Nanobody substitutions against an ArsR family regulator

The target is an ArsR family transcriptional regulator from Pyrobaculum, possibly a single domain of it: MARAKSATSLSDPRRAEILKLIEENGPLTQSQIAKAMGMTWGQVQWHLYVLERDRKVRRVVKDGVTYYVSANASIDLLLE

The starting nanobody, numbered sequentially along its chain, is: QVQLVESGGALVQPGGSLRLSCAASGFSIRFFDSRWYRQAPGKEREWVAGMRGRPGSTSYEDSVKGRFTISRDDARNTVYLQMNSLKPEDTAVYYCNVDFKRDYWGQGTQVTVSS

Backbone model:
């Protein structure tokens, strides 16, 4: 099988860039990610689903707004 | 914390060149739209040049096309404005602006073009 690494969430270069965007600039909403990446909201939704499933990002809700942060980010720092 | 710091403004003679720098910290500039504005004494701030974060396409105000070039060094997290063939009417404070979550502005750098 010629696609041995296709199963990892970060083998897709666009998804890898979304993760870097969030790591370097988070917390970010889905709309902010879409704008930064030049992607549709729905395209970003799929990538975020995969990144969440693979525990690369987490969702945090503050004041009714959903943000994405890297899995390693401190929740207390993000809420302050 | 998010900061933008402009530098490179100077006094130059007409026909001269300058390169302005805008060093960003607290975020990764390569993902976001960057812009240069300028404000001459007694005038409103006006847009000069812009660069999309992705794919990095550039645009310019008509009076500076062919003379000014916006560019970005992602490794240094810095946006530049190369200004050639400077004219007295280019005299202004130049401001860096980045659209990251909200608009951020630097403090400005003075460019004076005079004999």
């Amino acid at each position: 099988m010629a696609r041995a690494k296709s199963a990892t969430s970060l083998s897709d270069p666009r998804r890898a860039e979304i993760l870097k965007l969030i790591e370097e600039n988070g917390p970010l909403t889905q709309s902010q990610i879409a704008k930064a990446m030049g992607m549709t909201w729905g395209q970003v939704q799929w990538h975020l689903y995969v990144l969440e499933r693979d525990r690369k990002v987490r969702r945090v809700v503050k004041d009714g707004v959903t943000y994405y942060v890297s899995a390693n980010a401190s929740i207390d720092l993000l809420l302050e | 914390q998010v900061q933008l710091v402009e530098s490179g403004g100077a006094l130059v003679q007409p026909g001269g060149s300058l390169r302005l720098s805008c060093a960003a910290s607290g975020f990764s500039i390569r993902f976001f739209d960057s812009r240069w504005y300028r404000q001459a004494p007694g005038k409103e701030r006006e847009w000069v040049a812009g660069m999309r974060g992705r794919p990095g396409s550039t645009s310019y105000e008509d009076s500076v096309k062919g003379r000014f070039t916006i560019s970005r060094d992602d490794a240094r997290n810095t946006v530049y404005l190369q200004m050639n063939s400077l004219k007295p009417e280019d005299t202004a404070v130049y401001y860096c602006n980045v659209d990251f979550k909200r608009d951020y502005w630097g403090q400005g750098t003075q460019v004076t073009v005079s004999s």

Every structure and every statement about binding here comes from computational prediction, not from measurement.

1. What does K101→L in the nanobody's CDR3 do? Predicted affinity is lower, and the starting sequence remains the working design. K101 hydrogen-bonds to the backbone of target P27 and rests against target L28, both in a loop. The leucine mutant cannot be placed reliably on the target. Leucine is nonpolar, like the stem of lysine, but lacks the amino group, which suggests that the hydrogen bond matters.

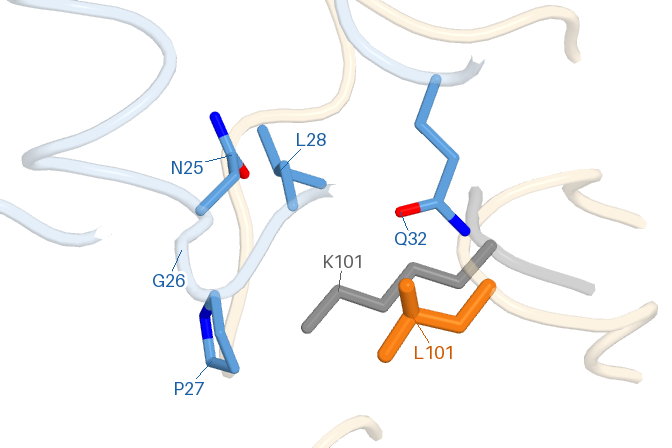
K101→L near target P27 and L28, with the old side chain in gray, the new one in orange and target residues in blue. Here and below, any dashes link polar atoms that lie close in one sampled model; only those that persist from model to model count as bonds in the text.

2. How does S28→T in CDR1 fare? It is expected to enhance affinity, and the mutant becomes the working design. S28 hydrogen-bonds to and lies against the target's helical E24, while its backbone bonds to target N25. Threonine keeps all of this and adds a side-chain hydrogen bond to N25. Its extra methyl group may hold the hydroxyl in a better orientation.

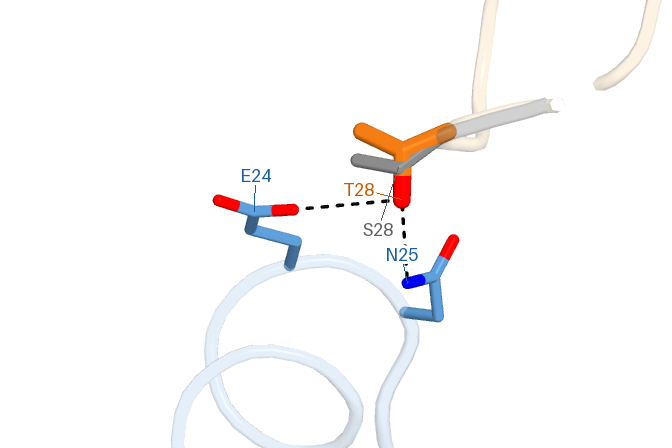
S28→T beside target E24 and N25.

3. What follows from F32→V in CDR1? This substitution is predicted to be severely damaging and is dropped. The F32 ring lies against target L21, N25 and A36, whereas the valine mutant has no dependable binding pose. Valine is hydrophobic too, but probably too short to span these helical residues.

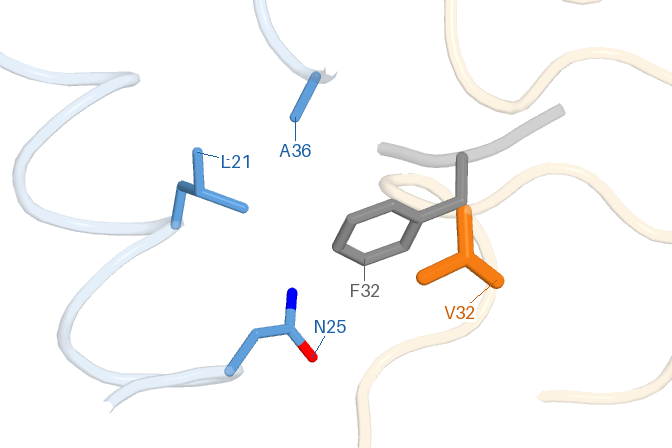
F32→V with target L21, N25 and A36.

4. What is the effect of R30→H in CDR1? The mutant underperforms in silico, so arginine stays. In the working design, R30 forms salt bridges with target E17 and E24, while histidine makes no lasting contact. Nearby, nanobody F31 gains contact with target E17 but loses target M37, and nanobody T28 no longer nestles against E24. Shorter and mostly uncharged, histidine is probably a poor substitute while those salt bridges are in place.

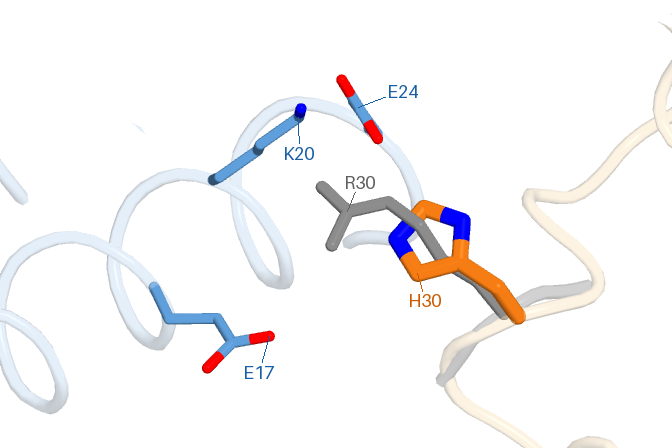
R30→H near target E17, K20 and E24.

5. How does R54→H in CDR2 compare? It is predicted to be tolerated, with affinity about unchanged, and is not adopted. R54 forms a salt bridge with target E17 and leans on target M37; histidine retains only the M37 contact. Elsewhere, nanobody K101 gains a hydrogen bond to the backbone of target N25, and nanobody R30 comes near the like charge of target K20. These shifts may offset one another, or the salt bridge may count for little here.

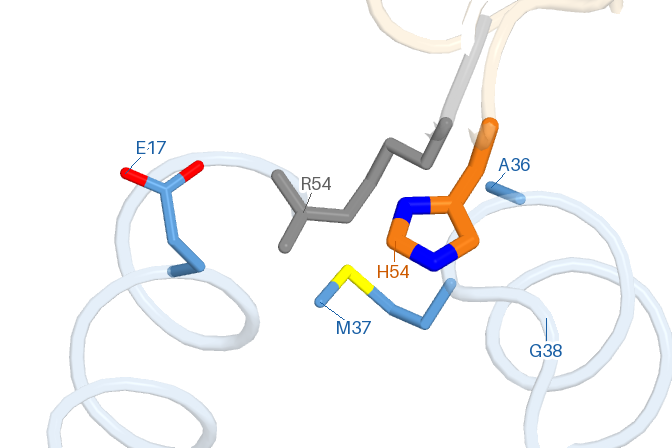
R54→H with target E17 and M37.

6. What happens with F100→D in CDR3? Predicted affinity is much lower, and phenylalanine is retained. The F100 ring sits against target N25, at the end of a helix. With aspartate, the model finds no convincing arrangement of the complex. A small, charged group is costly to bury and presumably cannot replace the ring's broad face.

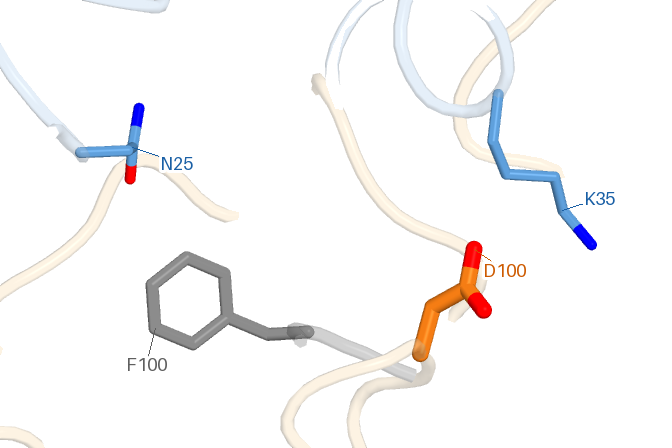
F100→D near target N25 and K35.

7. What about F100→L? It is expected to reduce affinity sharply and is set aside. The contact between F100 and target N25 gives way to an uncertain pose. Since leucine is also nonpolar, hydrophobicity alone seems insufficient: a flat ring may lie along the asparagine better than a branched chain can.

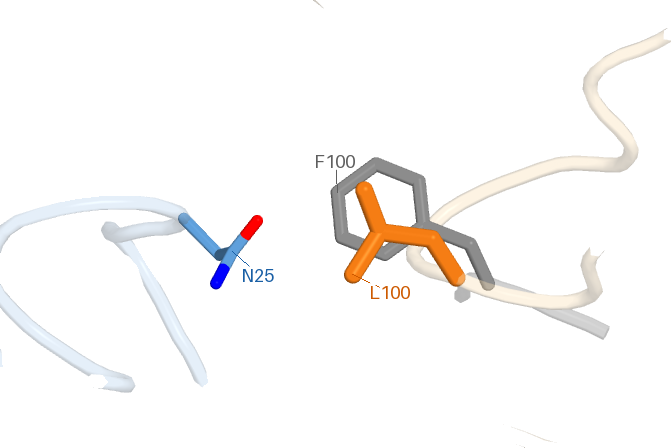
F100→L beside target N25.

8. How does the design respond to F32→L? The mutant falls far short of the working design in silico and is discarded. Where F32 covers target L21, N25 and A36, leucine yields no trustworthy complex. It is longer than valine, yet apparently still lacks the area or shape that this patch needs.

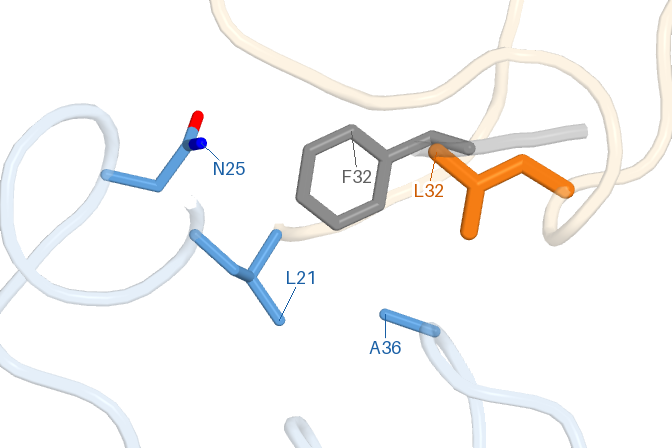
F32→L with target L21, N25 and A36.

9. What does F100→Y bring? Predicted affinity is lower, so F100 stays. Tyrosine preserves the contact with target N25 and adds a hydrogen bond to that residue's backbone. The loss is milder than with aspartate or leucine, consistent with a preference for a ring. The contacts do not explain why tyrosine trails phenylalanine, though removing water from its hydroxyl could cost more than the new bond returns.

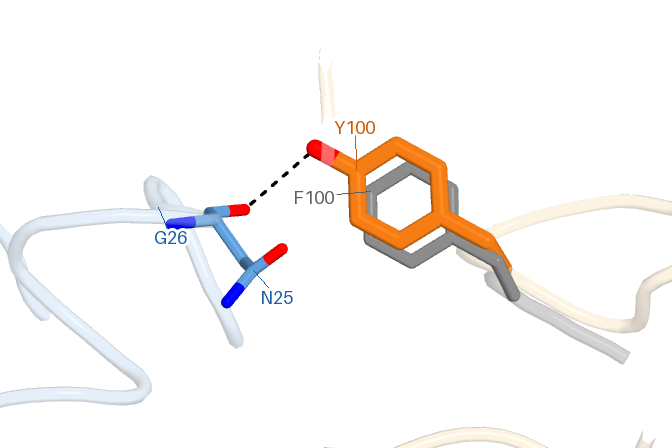
F100→Y next to target N25 and G26.

10. What comes of P55→A in CDR2? This substitution is predicted to be advantageous and joins T28 in the working design. Neither proline nor alanine makes steady contact with the target, but other residues shift. Nanobody R54 gains a hydrogen bond to the backbone of target M37, nanobody K101 reaches target Q32, and nanobody F31 gains target E17 while losing M37. Removing proline's backbone constraint may let the loop settle more favorably.

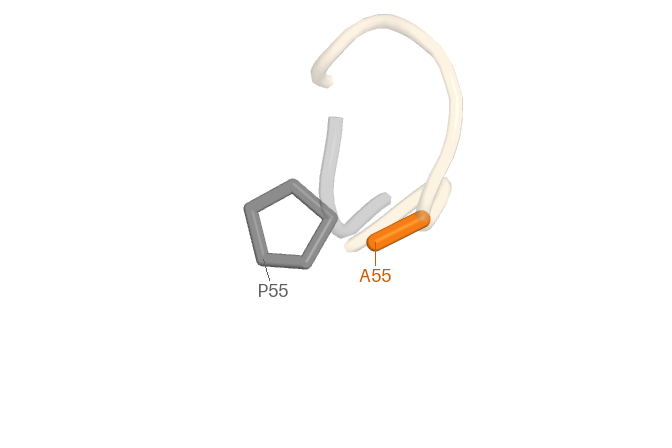
P55→A, with no target residue close enough to be drawn.

11. What is the result of K101→S? It is expected to reduce affinity greatly, and lysine is kept. K101 now lies along target L28 and Q32 as well as bonding to the backbone of target P27. The serine mutant settles into no reliable pose. Together with leucine, this suggests that the position needs both length and a hydrogen-bond donor at the tip.

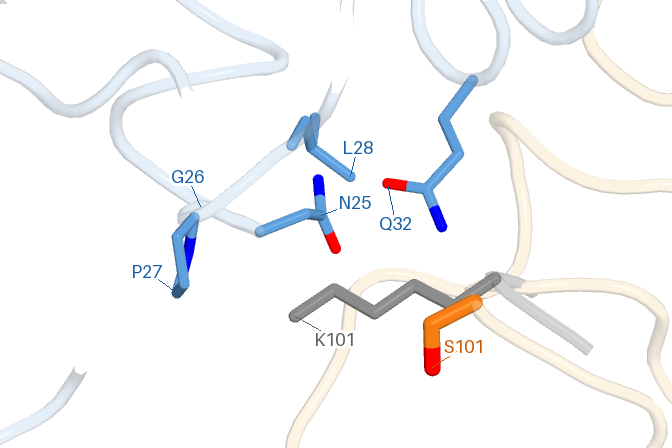
K101→S near target P27, L28 and Q32.

12. How does F100→N perform? It underperforms by a wide margin in silico and is not carried forward. The ring against target N25 is gone, and the binding geometry becomes uncertain. Asparagine is essentially a neutral counterpart of aspartate, so charge alone is unlikely to explain the earlier loss.

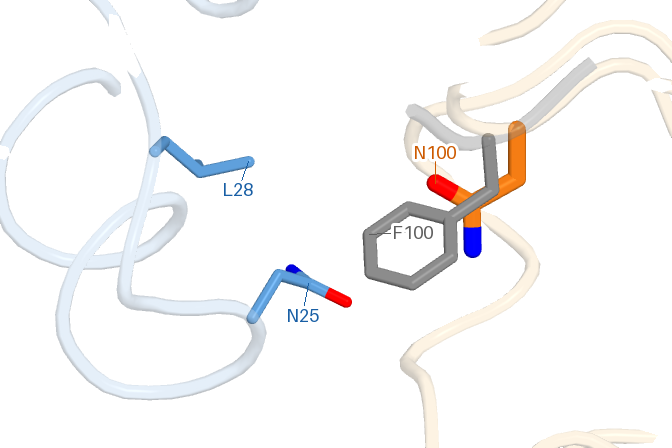
F100→N with target N25 and L28.

13. Where does F32→H leave the design? Predicted affinity is far lower, and the working design is unchanged. F32 rests on target L21, N25 and A36, but the histidine mutant cannot be positioned with confidence. Histidine's ring is smaller and more polar, probably a poor match for the leucine and alanine. With valine and leucine, this points to a need for a large, nonpolar ring.

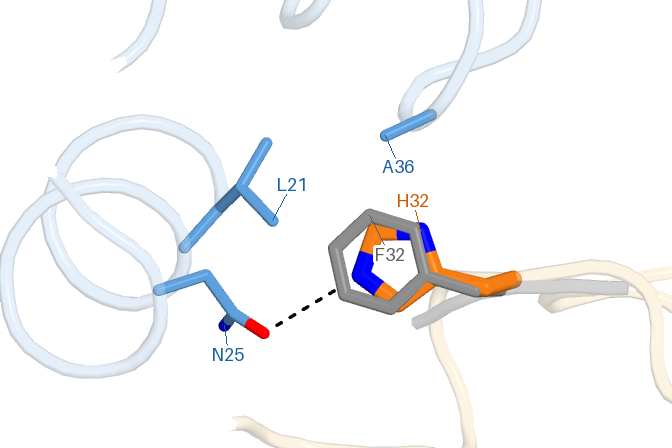
F32→H with target L21, N25 and A36.

14. What does R30→H do in the design carrying T28 and A55? Predicted affinity is higher, and H30 enters the working design. In this background R30 only grazes target E17, K20 and E24, and histidine just brushes E17. Unlike in mutant 4, there are no salt bridges to lose, which may account for the reversal. The contacts leave the gain itself unexplained, although removing a positive charge near K20 could help.

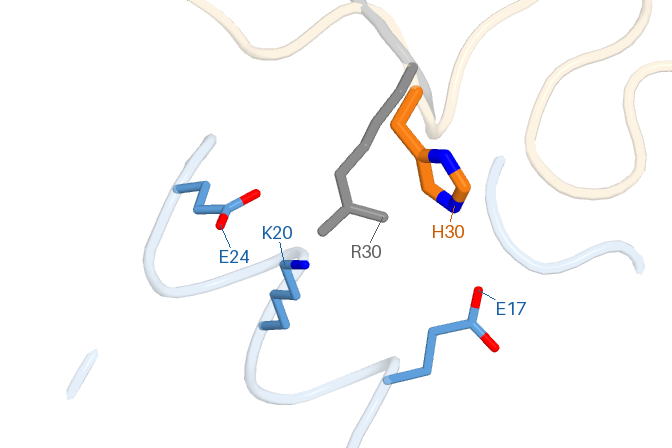
R30→H near target E17, K20 and E24.

15. What is the consequence of F31→L in CDR1? The substitution is predicted to be highly damaging and is rejected. In the current design, F31 fits among target E17, K20, L21 and M37, all in helices. Leucine leaves the complex without a well-defined pose. The ring probably fills the space between L21, M37 and the nonpolar stems of the charged residues more completely.

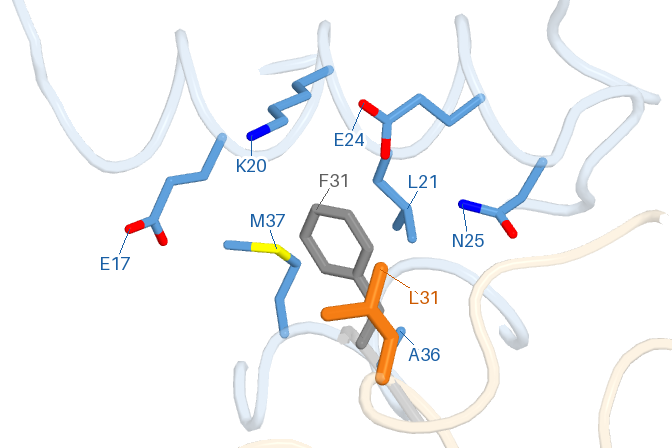
F31→L among target E17, K20, L21 and M37.

16. How does R54→K turn out? It is expected to reduce affinity substantially, so R54 remains. Lysine keeps the salt bridge to target E17 and the contact with target M37, and also rests against E17. However, the hydrogen bond to the M37 backbone disappears, and nanobody F31 loses contact with target K20. Arginine's broad guanidinium group may serve E17 and M37 together. Histidine was tolerated before A55 arrived and that hydrogen bond formed, so the need for arginine may depend on the loop.

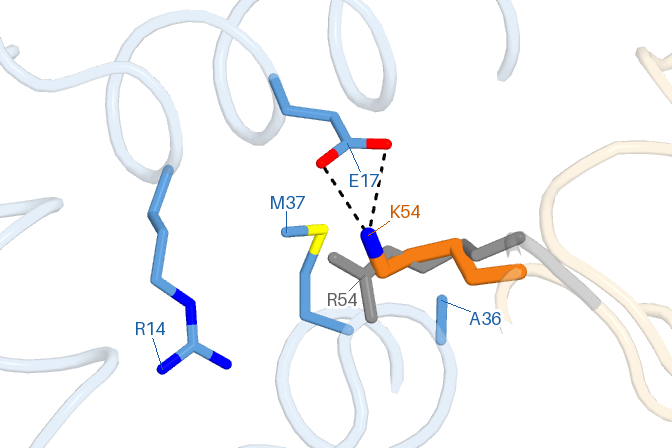
R54→K with target E17 and M37.

17. What does T28→I do? The mutant underperforms badly in silico, and threonine is kept. T28 hydrogen-bonds to target E24 and N25, while isoleucine gives no credible docked structure. Isoleucine shares threonine's branching but is bulkier and has no hydroxyl. As serine also supports a modelled complex, a small hydroxyl side chain seems to suit this polar spot.

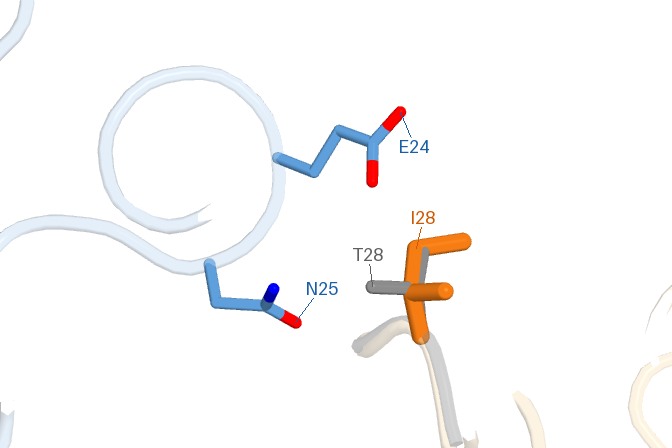
T28→I beside target E24 and N25.

18. What happens with F31→N? Predicted affinity drops steeply, and the substitution is abandoned. F31 is lodged against target E17, K20, L21 and M37; with asparagine, the nanobody's placement is unresolved. Despite the charged neighbors, a small polar group appears no more suitable than leucine, again implicating the ring's size and nonpolar surface.

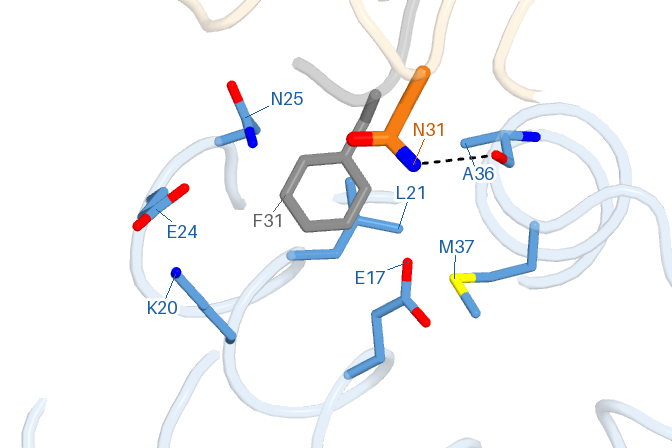
F31→N among target E17, K20, L21 and M37.

19. What is the effect of F100→G? It is predicted to be very damaging, and the working design stands. Glycine has no side chain to lay against target N25 and makes no persistent target contact. The backbone of nanobody K101 gains a hydrogen bond to target Q32, but this evidently does not make up for the missing ring. Glycine may also loosen CDR3.

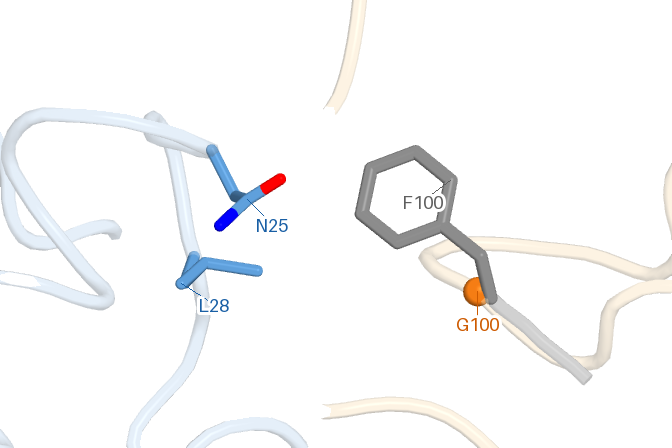
F100→G near target N25 and L28.

The best design overall is mutant 14, which carries S28→T, P55→A and R30→H. It far outperforms the starting nanobody in silico, although its interface is predicted with only moderate confidence.

Its sequence is: QVQLVESGGALVQPGGSLRLSCAASGFTIHFFDSRWYRQAPGKEREWVAGMRGRAGSTSYEDSVKGRFTISRDDARNTVYLQMNSLKPEDTAVYYCNVDFKRDYWGQGTQVTVSS

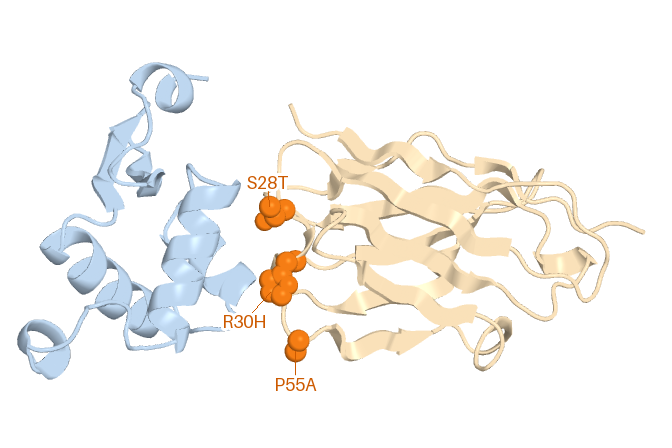
The final complex, with the target in pale blue, the nanobody in pale orange and the side chains that differ from the start as orange spheres.

Against this target, the predictions favor an interface built on phenylalanines. Nanobody F31 fits among target E17, K20, L21 and M37, nanobody F32 covers target L21, N25 and A36, and nanobody F100 lies against target N25. Every replacement tried at these positions lowers predicted affinity, with tyrosine at 100 the least harmful.

Around these rings, the models prefer specific polar side chains. Nanobody position 28 suits threonine, whose hydroxyl serves target E24 and N25. Position 101 suits lysine, long enough to pass target L28 and bond to the backbone of target P27. In the final design, position 54 suits arginine, linking target E17 and M37. Nanobody D99 forms a salt bridge with target K35, but its importance is untested. At the edge of the interface, the predictions favor alanine over proline at nanobody position 55, and histidine at 30 only in the background where arginine has lost its salt bridges.

The predictions argue against shrinking the rings or making them polar, removing the hydroxyl at 28, shortening the side chain at 101, and assuming that lysine can stand in for arginine at 54 because the charge is the same.